# Nanobody substitutions against the cysteine-rich protein YhjQ

The starting design is a 116-residue nanobody that lies against a helical face of YhjQ, using its framework as well as its CDR loops. Every structure and binding outcome described here comes from computation, and none from experiment.

Target sequence: MAHEQHQQLLKTLHECMEACNHCFDACLEEEDVKMMAECIRLDRECADMCAYLEQAITRNSPFVKELAGVCAAICEACGNECQKHNHVHCQKCAEACFECAMACKAAA

Starting nanobody: EVQLVESGGGLVQPGRSLTLSCAASGFTVEDLLMGWYRQAPGKQRELVAAIRDDRITYADSVKGRFTISRDNAKNSIYLQMNSLRPEDTALYYCAAMDLEKYPDYWGQGTQVTVSS

Here is the predicted structure of the unmutated complex.
Amino acid sequence: MAHEQHQQLLKTLHECMEACNHCFDACLEEEDVKMMAECIRLDRECADMCAYLEQAITRNSPFVKELAGVCAAICEACGNECQKHNHVHCQKCAEACFECAMACKAAA
Amino acid sequence: EVQLVESGGGLVQPGRSLTLSCAASGFTVEDLLMGWYRQAPGKQRELVAAIRDDRITYADSVKGRFTISRDNAKNSIYLQMNSLRPEDTALYYCAAMDLEKYPDYWGQGTQVTVSS
Repeated sequence: MAHEQHQQLLKTLHECMEACNHCFDACLEEEDVKMMAECIRLDRECADMCAYLEQAITRNSPFVKELAGVCAAICEACGNECQKHNHVHCQKCAEACFECAMACKAAA
Repeated sequence: EVQLVESGGGLVQPGRSLTLSCAASGFTVEDLLMGWYRQAPGKQRELVAAIRDDRITYADSVKGRFTISRDNAKNSIYLQMNSLRPEDTALYYCAAMDLEKYPDYWGQGTQVTVSS
């Protein structure tokens, strides 16, 4: 019931989690992995947070508002880092993260 | 310092059009992620449309009917709303997200009512 009012956010969270996991894996394949280290760390943080918030919404957690705020902050940080890199996987991840952050703000 | 002022809301009949405007001061709209949100009575606030650089996102419910745009010379963003439906009735907010950090900025909202 409560999760029905968050259907747009749930879809966005899932897509962002997928984009961040894809970017995480792709960054590990880059020739200069050390250059990608912060992107890798934030991809991990963002993917995990998106998955957690999705679960919290689905089980009607009383903390969804607070968690959405944290998720938005992590997505903003991840998006900011990923957009610095010219790789396609980074640019796509940055787009997904910014869209997710904006969607999370609606619930925060 | 930072302000977002929405305008253009009103009462319209189903099938008609409205254009919402959001004038920004204290920052440059080109530099931030800008968006339109809406909240109907008793419902959760939801994202309607967002623009960053040349990238645009729309909620599925408005895709094909609404168009977000940016006018850098007027430091403003707009929401062109065509083929309006009663379900679009809501308080519409302009928002700006600082990519570096908090805080996010929100306007006061402009009411759109679609009714016979």

Numbering is sequential along each chain and follows no antibody scheme. Binder residues L33, Y37, L47 and A50 gather around target M102. In CDR2, R52 meets target Q83 and F98, while R55 pairs with target E95. In CDR3, M97 and D104 both contact target K105. Substitutions are always in the binder and are made on the parent sequence, the best design so far.

## G35I and D104G

This mutant comes out far behind the parent sequence in the prediction. G35 in CDR1 has no steady contact, whereas D104 forms a salt bridge with target K105. Glycine removes that charge and isoleucine adds bulk, but the mutant has no reliable pose and either change could be responsible.

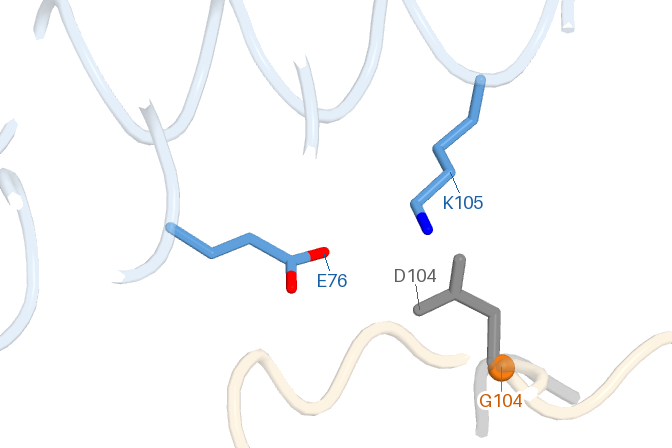
D104G laid onto the parent's pose, with the old side chain in gray, the new residue in orange, and target E76 and K105 in blue. In every panel, a dashed line is a polar contact in that particular model; the text goes by what most predictions agree on, which may be fewer bonds.

## M97N

M97N falls far behind in the prediction. The CDR3 methionine rests against target K105, and with asparagine the binder cannot be placed with confidence. A shorter, polar side chain is probably a poor partner for the hydrocarbon stretch of the lysine.

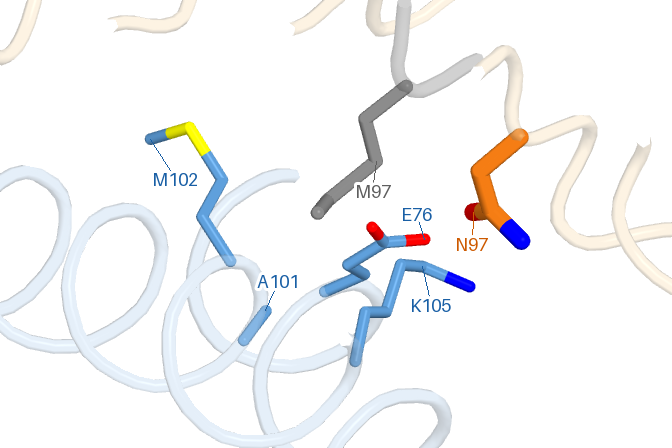
M97N with target E76, A101, M102 and K105.

## R52G

The prediction puts R52G behind the parent sequence. The arginine hydrogen-bonds to target Q83 and lies against target F98. Glycine has no side chain to do either, which may be why the mutant finds no settled position.

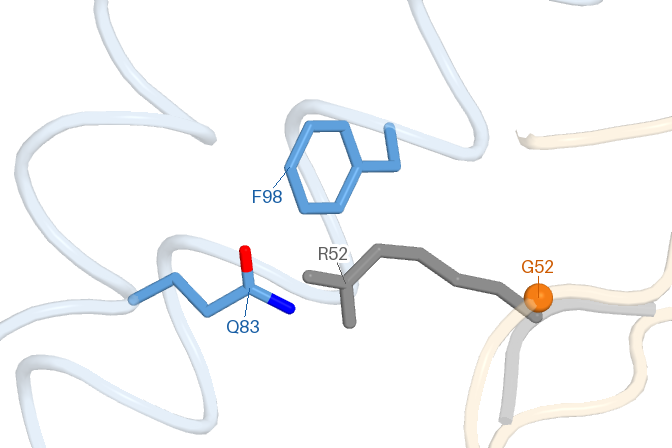
R52G with target Q83 and F98.

## R55S and L99I

Together, R55S and L99I come out about level in the prediction and are not kept. Serine gives up the salt bridge to target E95 and the hydrogen bond to target Q91. In CDR3, L99 only grazes target E76, while I99 contacts target F98 and hydrogen-bonds through its backbone to target N80. Binder L47 also trades a hydrogen bond to target Q8 for contact with target A103. Gains and losses may cancel.

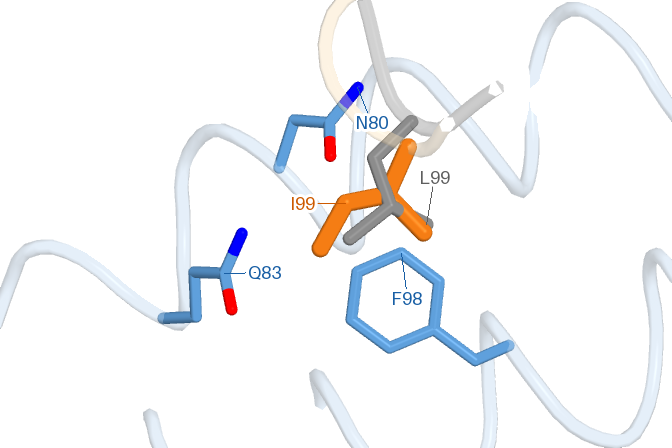
L99I with target N80, Q83 and F98.

## D104E

D104E lands far behind in the prediction. Glutamate keeps the negative charge that pairs with target K105, yet no dependable pose emerges. Since D104 also sits near the negative target E76, an extra methylene might misplace the carboxylate between the two. Charge alone appears insufficient.

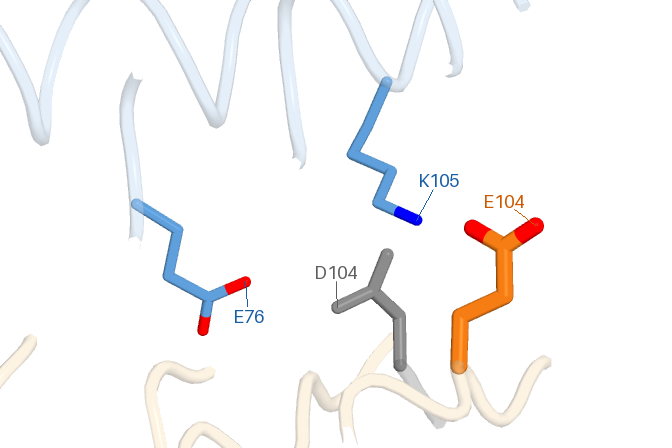
D104E with target E76 and K105.

## A59Y and D104Y

This pair comes out behind in the prediction. In the parent, A59 in CDR2 just brushes target Q8 and D104 pairs with target K105; the mutant's placement is uncertain. Losing the salt bridge is a plausible cost, though the effects of the two tyrosines cannot be separated.

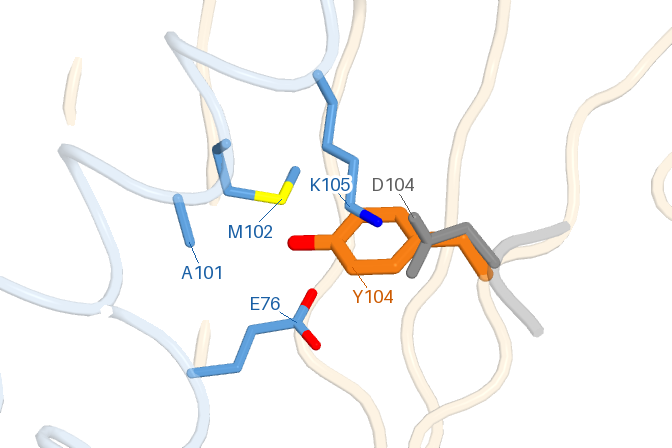
D104Y laid onto the parent's pose, with target E76, A101, M102 and K105.

## R52N

R52N trails the parent sequence in the prediction, with no well-defined complex. Asparagine can still form hydrogen bonds, but like glycine it lacks arginine's charge and length. Reaching across to the patch around target F98 and Q83 may require those properties.

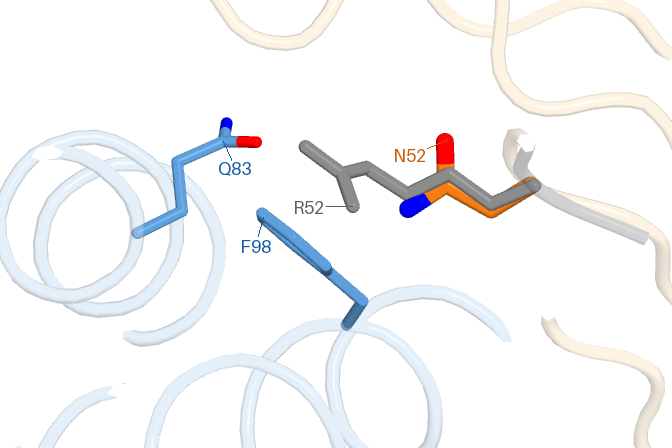
R52N with target Q83 and F98.

## M97Q and Y102F

The prediction leaves this mutant far behind. M97 sits against target K105, which Y102, also in CDR3, only skims, and neither replacement can be located reliably. The result echoes M97N in putting an amide at position 97, although losing the tyrosine hydroxyl could contribute.

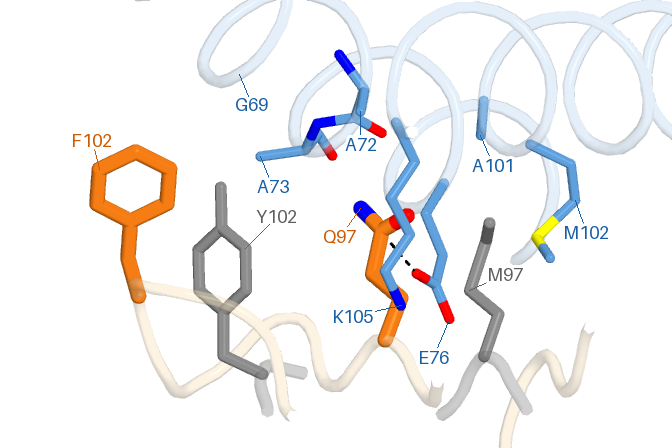
M97Q and Y102F with target G69, A72, A73, E76, A101, M102 and K105.

## D53R and M97F

D53R with M97F comes out ahead in the prediction and becomes the parent sequence. F97 keeps the contact with target K105 and adds target M102, suggesting that a nonpolar ring suits this patch. R53 in CDR2 lightly touches target Q83, where aspartate had no steady contact. Binder L47 loses its hydrogen bond to target Q8, and D104 keeps its salt bridge to K105 but loses close packing. The contacts point toward F97, but neither substitution is tested alone.

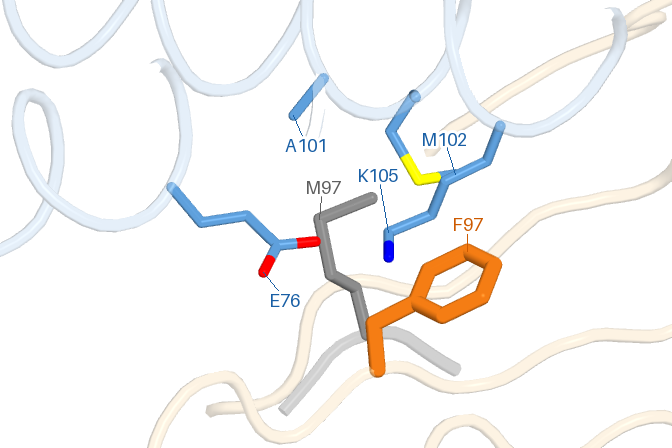
M97F with target E76, A101, M102 and K105.

## G35Y and F97Y

These substitutions drop far behind the new parent sequence in the prediction, and the pose becomes uncertain. G35 lies at the edge of target M102, where a large ring may not fit. F97Y adds a hydroxyl to the ring that meets target M102 and K105. Either crowding or a buried polar group could explain the result.

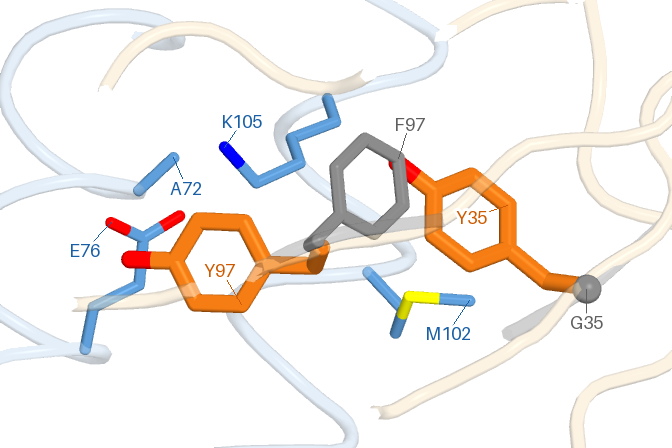
F97Y and G35Y laid onto the parent's pose, with target A72, E76, M102 and K105.

## M34R and D104S

This mutant also finishes far behind in the prediction. M34 in CDR1 hardly meets target M102, and this position usually points into the nanobody core, where arginine would be disruptive. Serine removes the charge that pairs with target K105. Either could account for the lack of a credible pose.

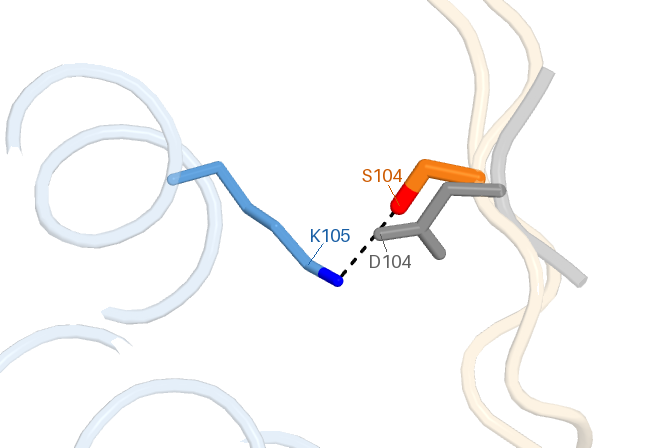
D104S with target K105.

## D104Y

On its own, D104Y comes out far behind in the prediction. Tyrosine removes both the like charge near target E76 and the salt bridge to target K105, and the binder no longer docks convincingly. The aspartate's pairing seems to be worth more than any repulsion costs.

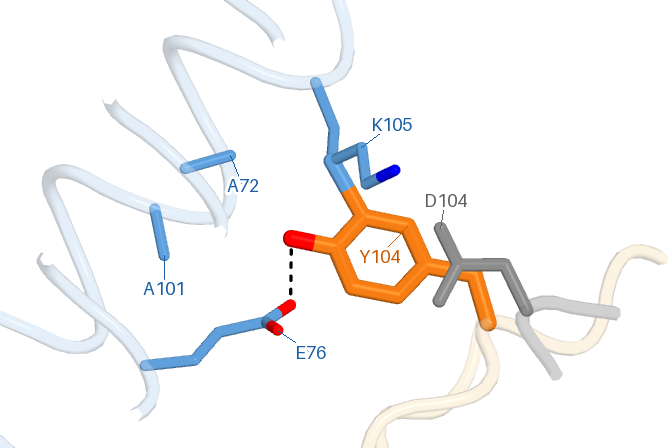
D104Y with target A72, E76, A101 and K105.

## Y102G

Y102G moves ahead in the prediction and is carried forward. Neither residue makes a steady target contact, so the gains appear elsewhere: binder L47 meets target A103, binder R52 forms a salt bridge with target E95, and binder D104 again lies against target K105. Glycine may let CDR3 adopt a shape that seats the whole nanobody better.

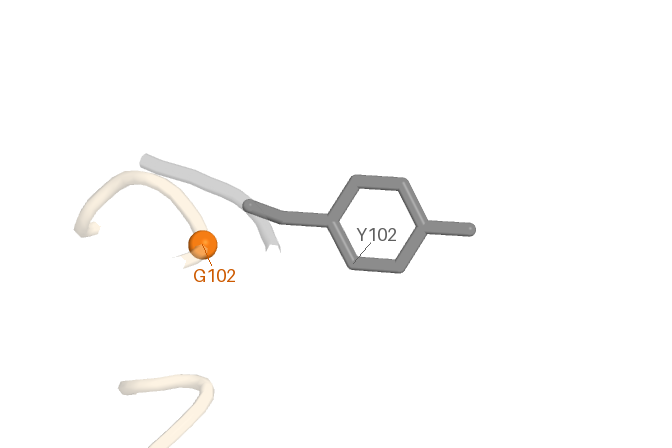
Y102G, with no target residue near enough to be drawn.

## R52H and F97Q

The prediction places this pair far behind, without a trustworthy pose. Histidine is shorter than arginine and mostly neutral, so it is unlikely to keep the contacts with target Q83, E95 and F98. Glutamine replaces the ring against target M102 and K105 with a polar group. Both changes may contribute.

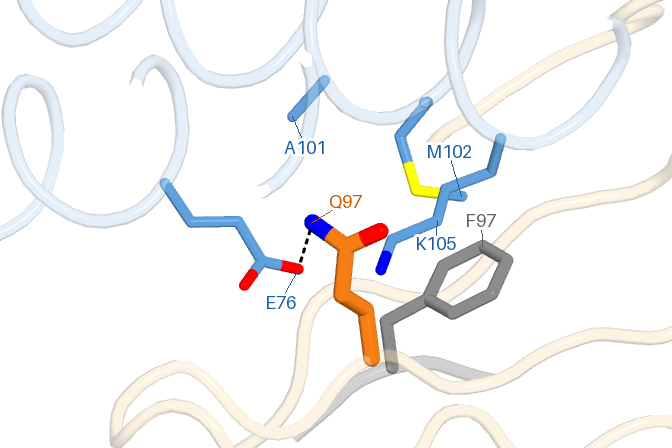
F97Q with target E76, A101, M102 and K105.

## L99F

L99F is roughly even with the parent sequence in the prediction and is not adopted. L99 now contacts target E76 and F98, and its backbone hydrogen-bonds to target N80. Phenylalanine keeps E76 but exchanges the others for target A72, A101 and K105, apparently an equal trade.

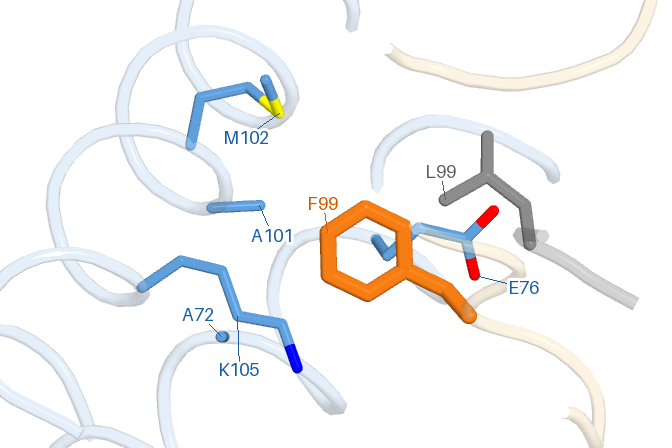
L99F, with the parent laid onto the mutant's pose, beside target A72, E76, A101, M102 and K105.

## L99I

L99I alone also comes out about level in the prediction, so leucine stays. Isoleucine retains target F98 but loses E76 and N80. Binder Y37 gains contact with target K105, while binder R52 loses its salt bridge to target E95. Position 99 seems to accept several hydrophobic shapes.

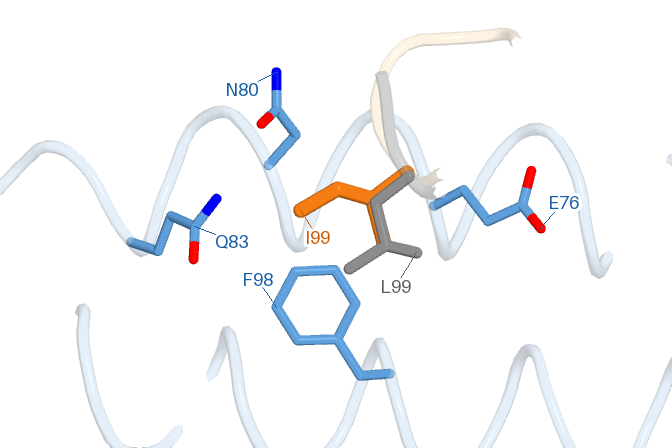
L99I with target E76, N80, Q83 and F98.

## L33A and P103L

This mutant comes out far ahead in the prediction and becomes the parent sequence. L33 in CDR1 presses on target M102, which alanine only grazes, and position 103 in CDR3 has no steady contact before or after. Binder A59 gains contact with target Q8, while binder Y37 loses its packing against M102 and binder R52 its hydrogen bond to target Q83. These contacts do not explain so large a gain. More room around M102 or a freer loop is possible, but neither substitution is isolated.

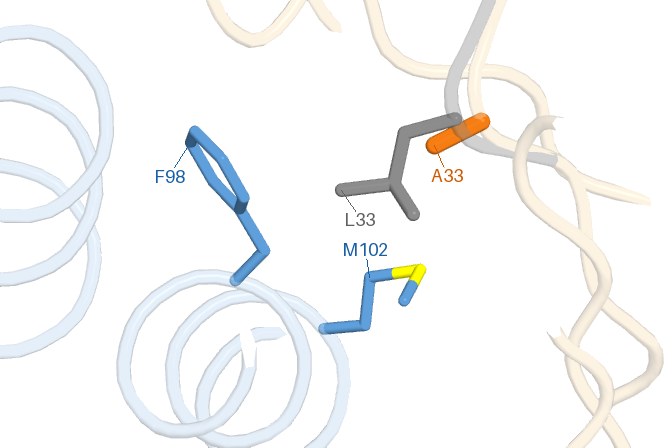
L33A with target F98 and M102.

## F97K and G102H

F97K with G102H ends up far behind in the prediction, with no clear binding position. F97 rests on target K105, so lysine would bring like charges together. G102 skims target E76, and histidine restores bulk where removing it had helped. Either could be the cause.

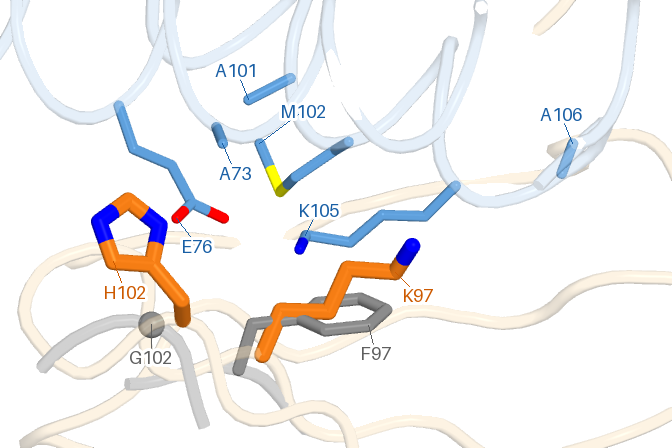
F97K and G102H laid onto the parent's pose, with target A73, E76, A101, M102, K105 and A106.

## The resulting design

The best design carries L33A, D53R, M97F, Y102G and P103L. It comes out far ahead of the start in the prediction, with a confidently modelled interface.

Final nanobody: EVQLVESGGGLVQPGRSLTLSCAASGFTVEDLAMGWYRQAPGKQRELVAAIRRDRITYADSVKGRFTISRDNAKNSIYLQMNSLRPEDTALYYCAAFDLEKGLDYWGQGTQVTVSS

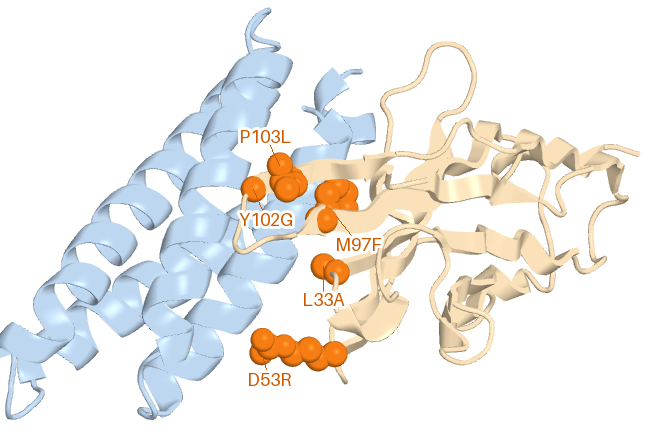
The final complex, with the target in pale blue, the binder in pale orange, and side chains that differ from the start as orange spheres.

## What YhjQ wants from a binder

The predictions favor flanking target K105 with a nonpolar side chain at binder position 97, phenylalanine in the best design, and aspartate at 104. Every mutant that replaces D104, even with glutamate, or puts a polar group at 97 falls behind, though many carry a second substitution. Arginine is favored at 52, where it spans target E95 and F98. Position 99 accepts leucine, isoleucine or phenylalanine.

Much of the remaining modelled interface is never varied. Binder Y37, L47 and A50 surround target M102, and binder R45 hydrogen-bonds to the backbone at the target's C-terminus. Binder Q44 and D60 hold the target's N-terminal helix, with D60 pairing with target K11.

Around these contacts, the predictions favor glycine at binder position 102, and alanine at 33 together with leucine at 103. They argue against shortening R52, altering D104 or making position 97 polar, and less certainly against bulk at 35 or charge at 34, which are tested only alongside other substitutions.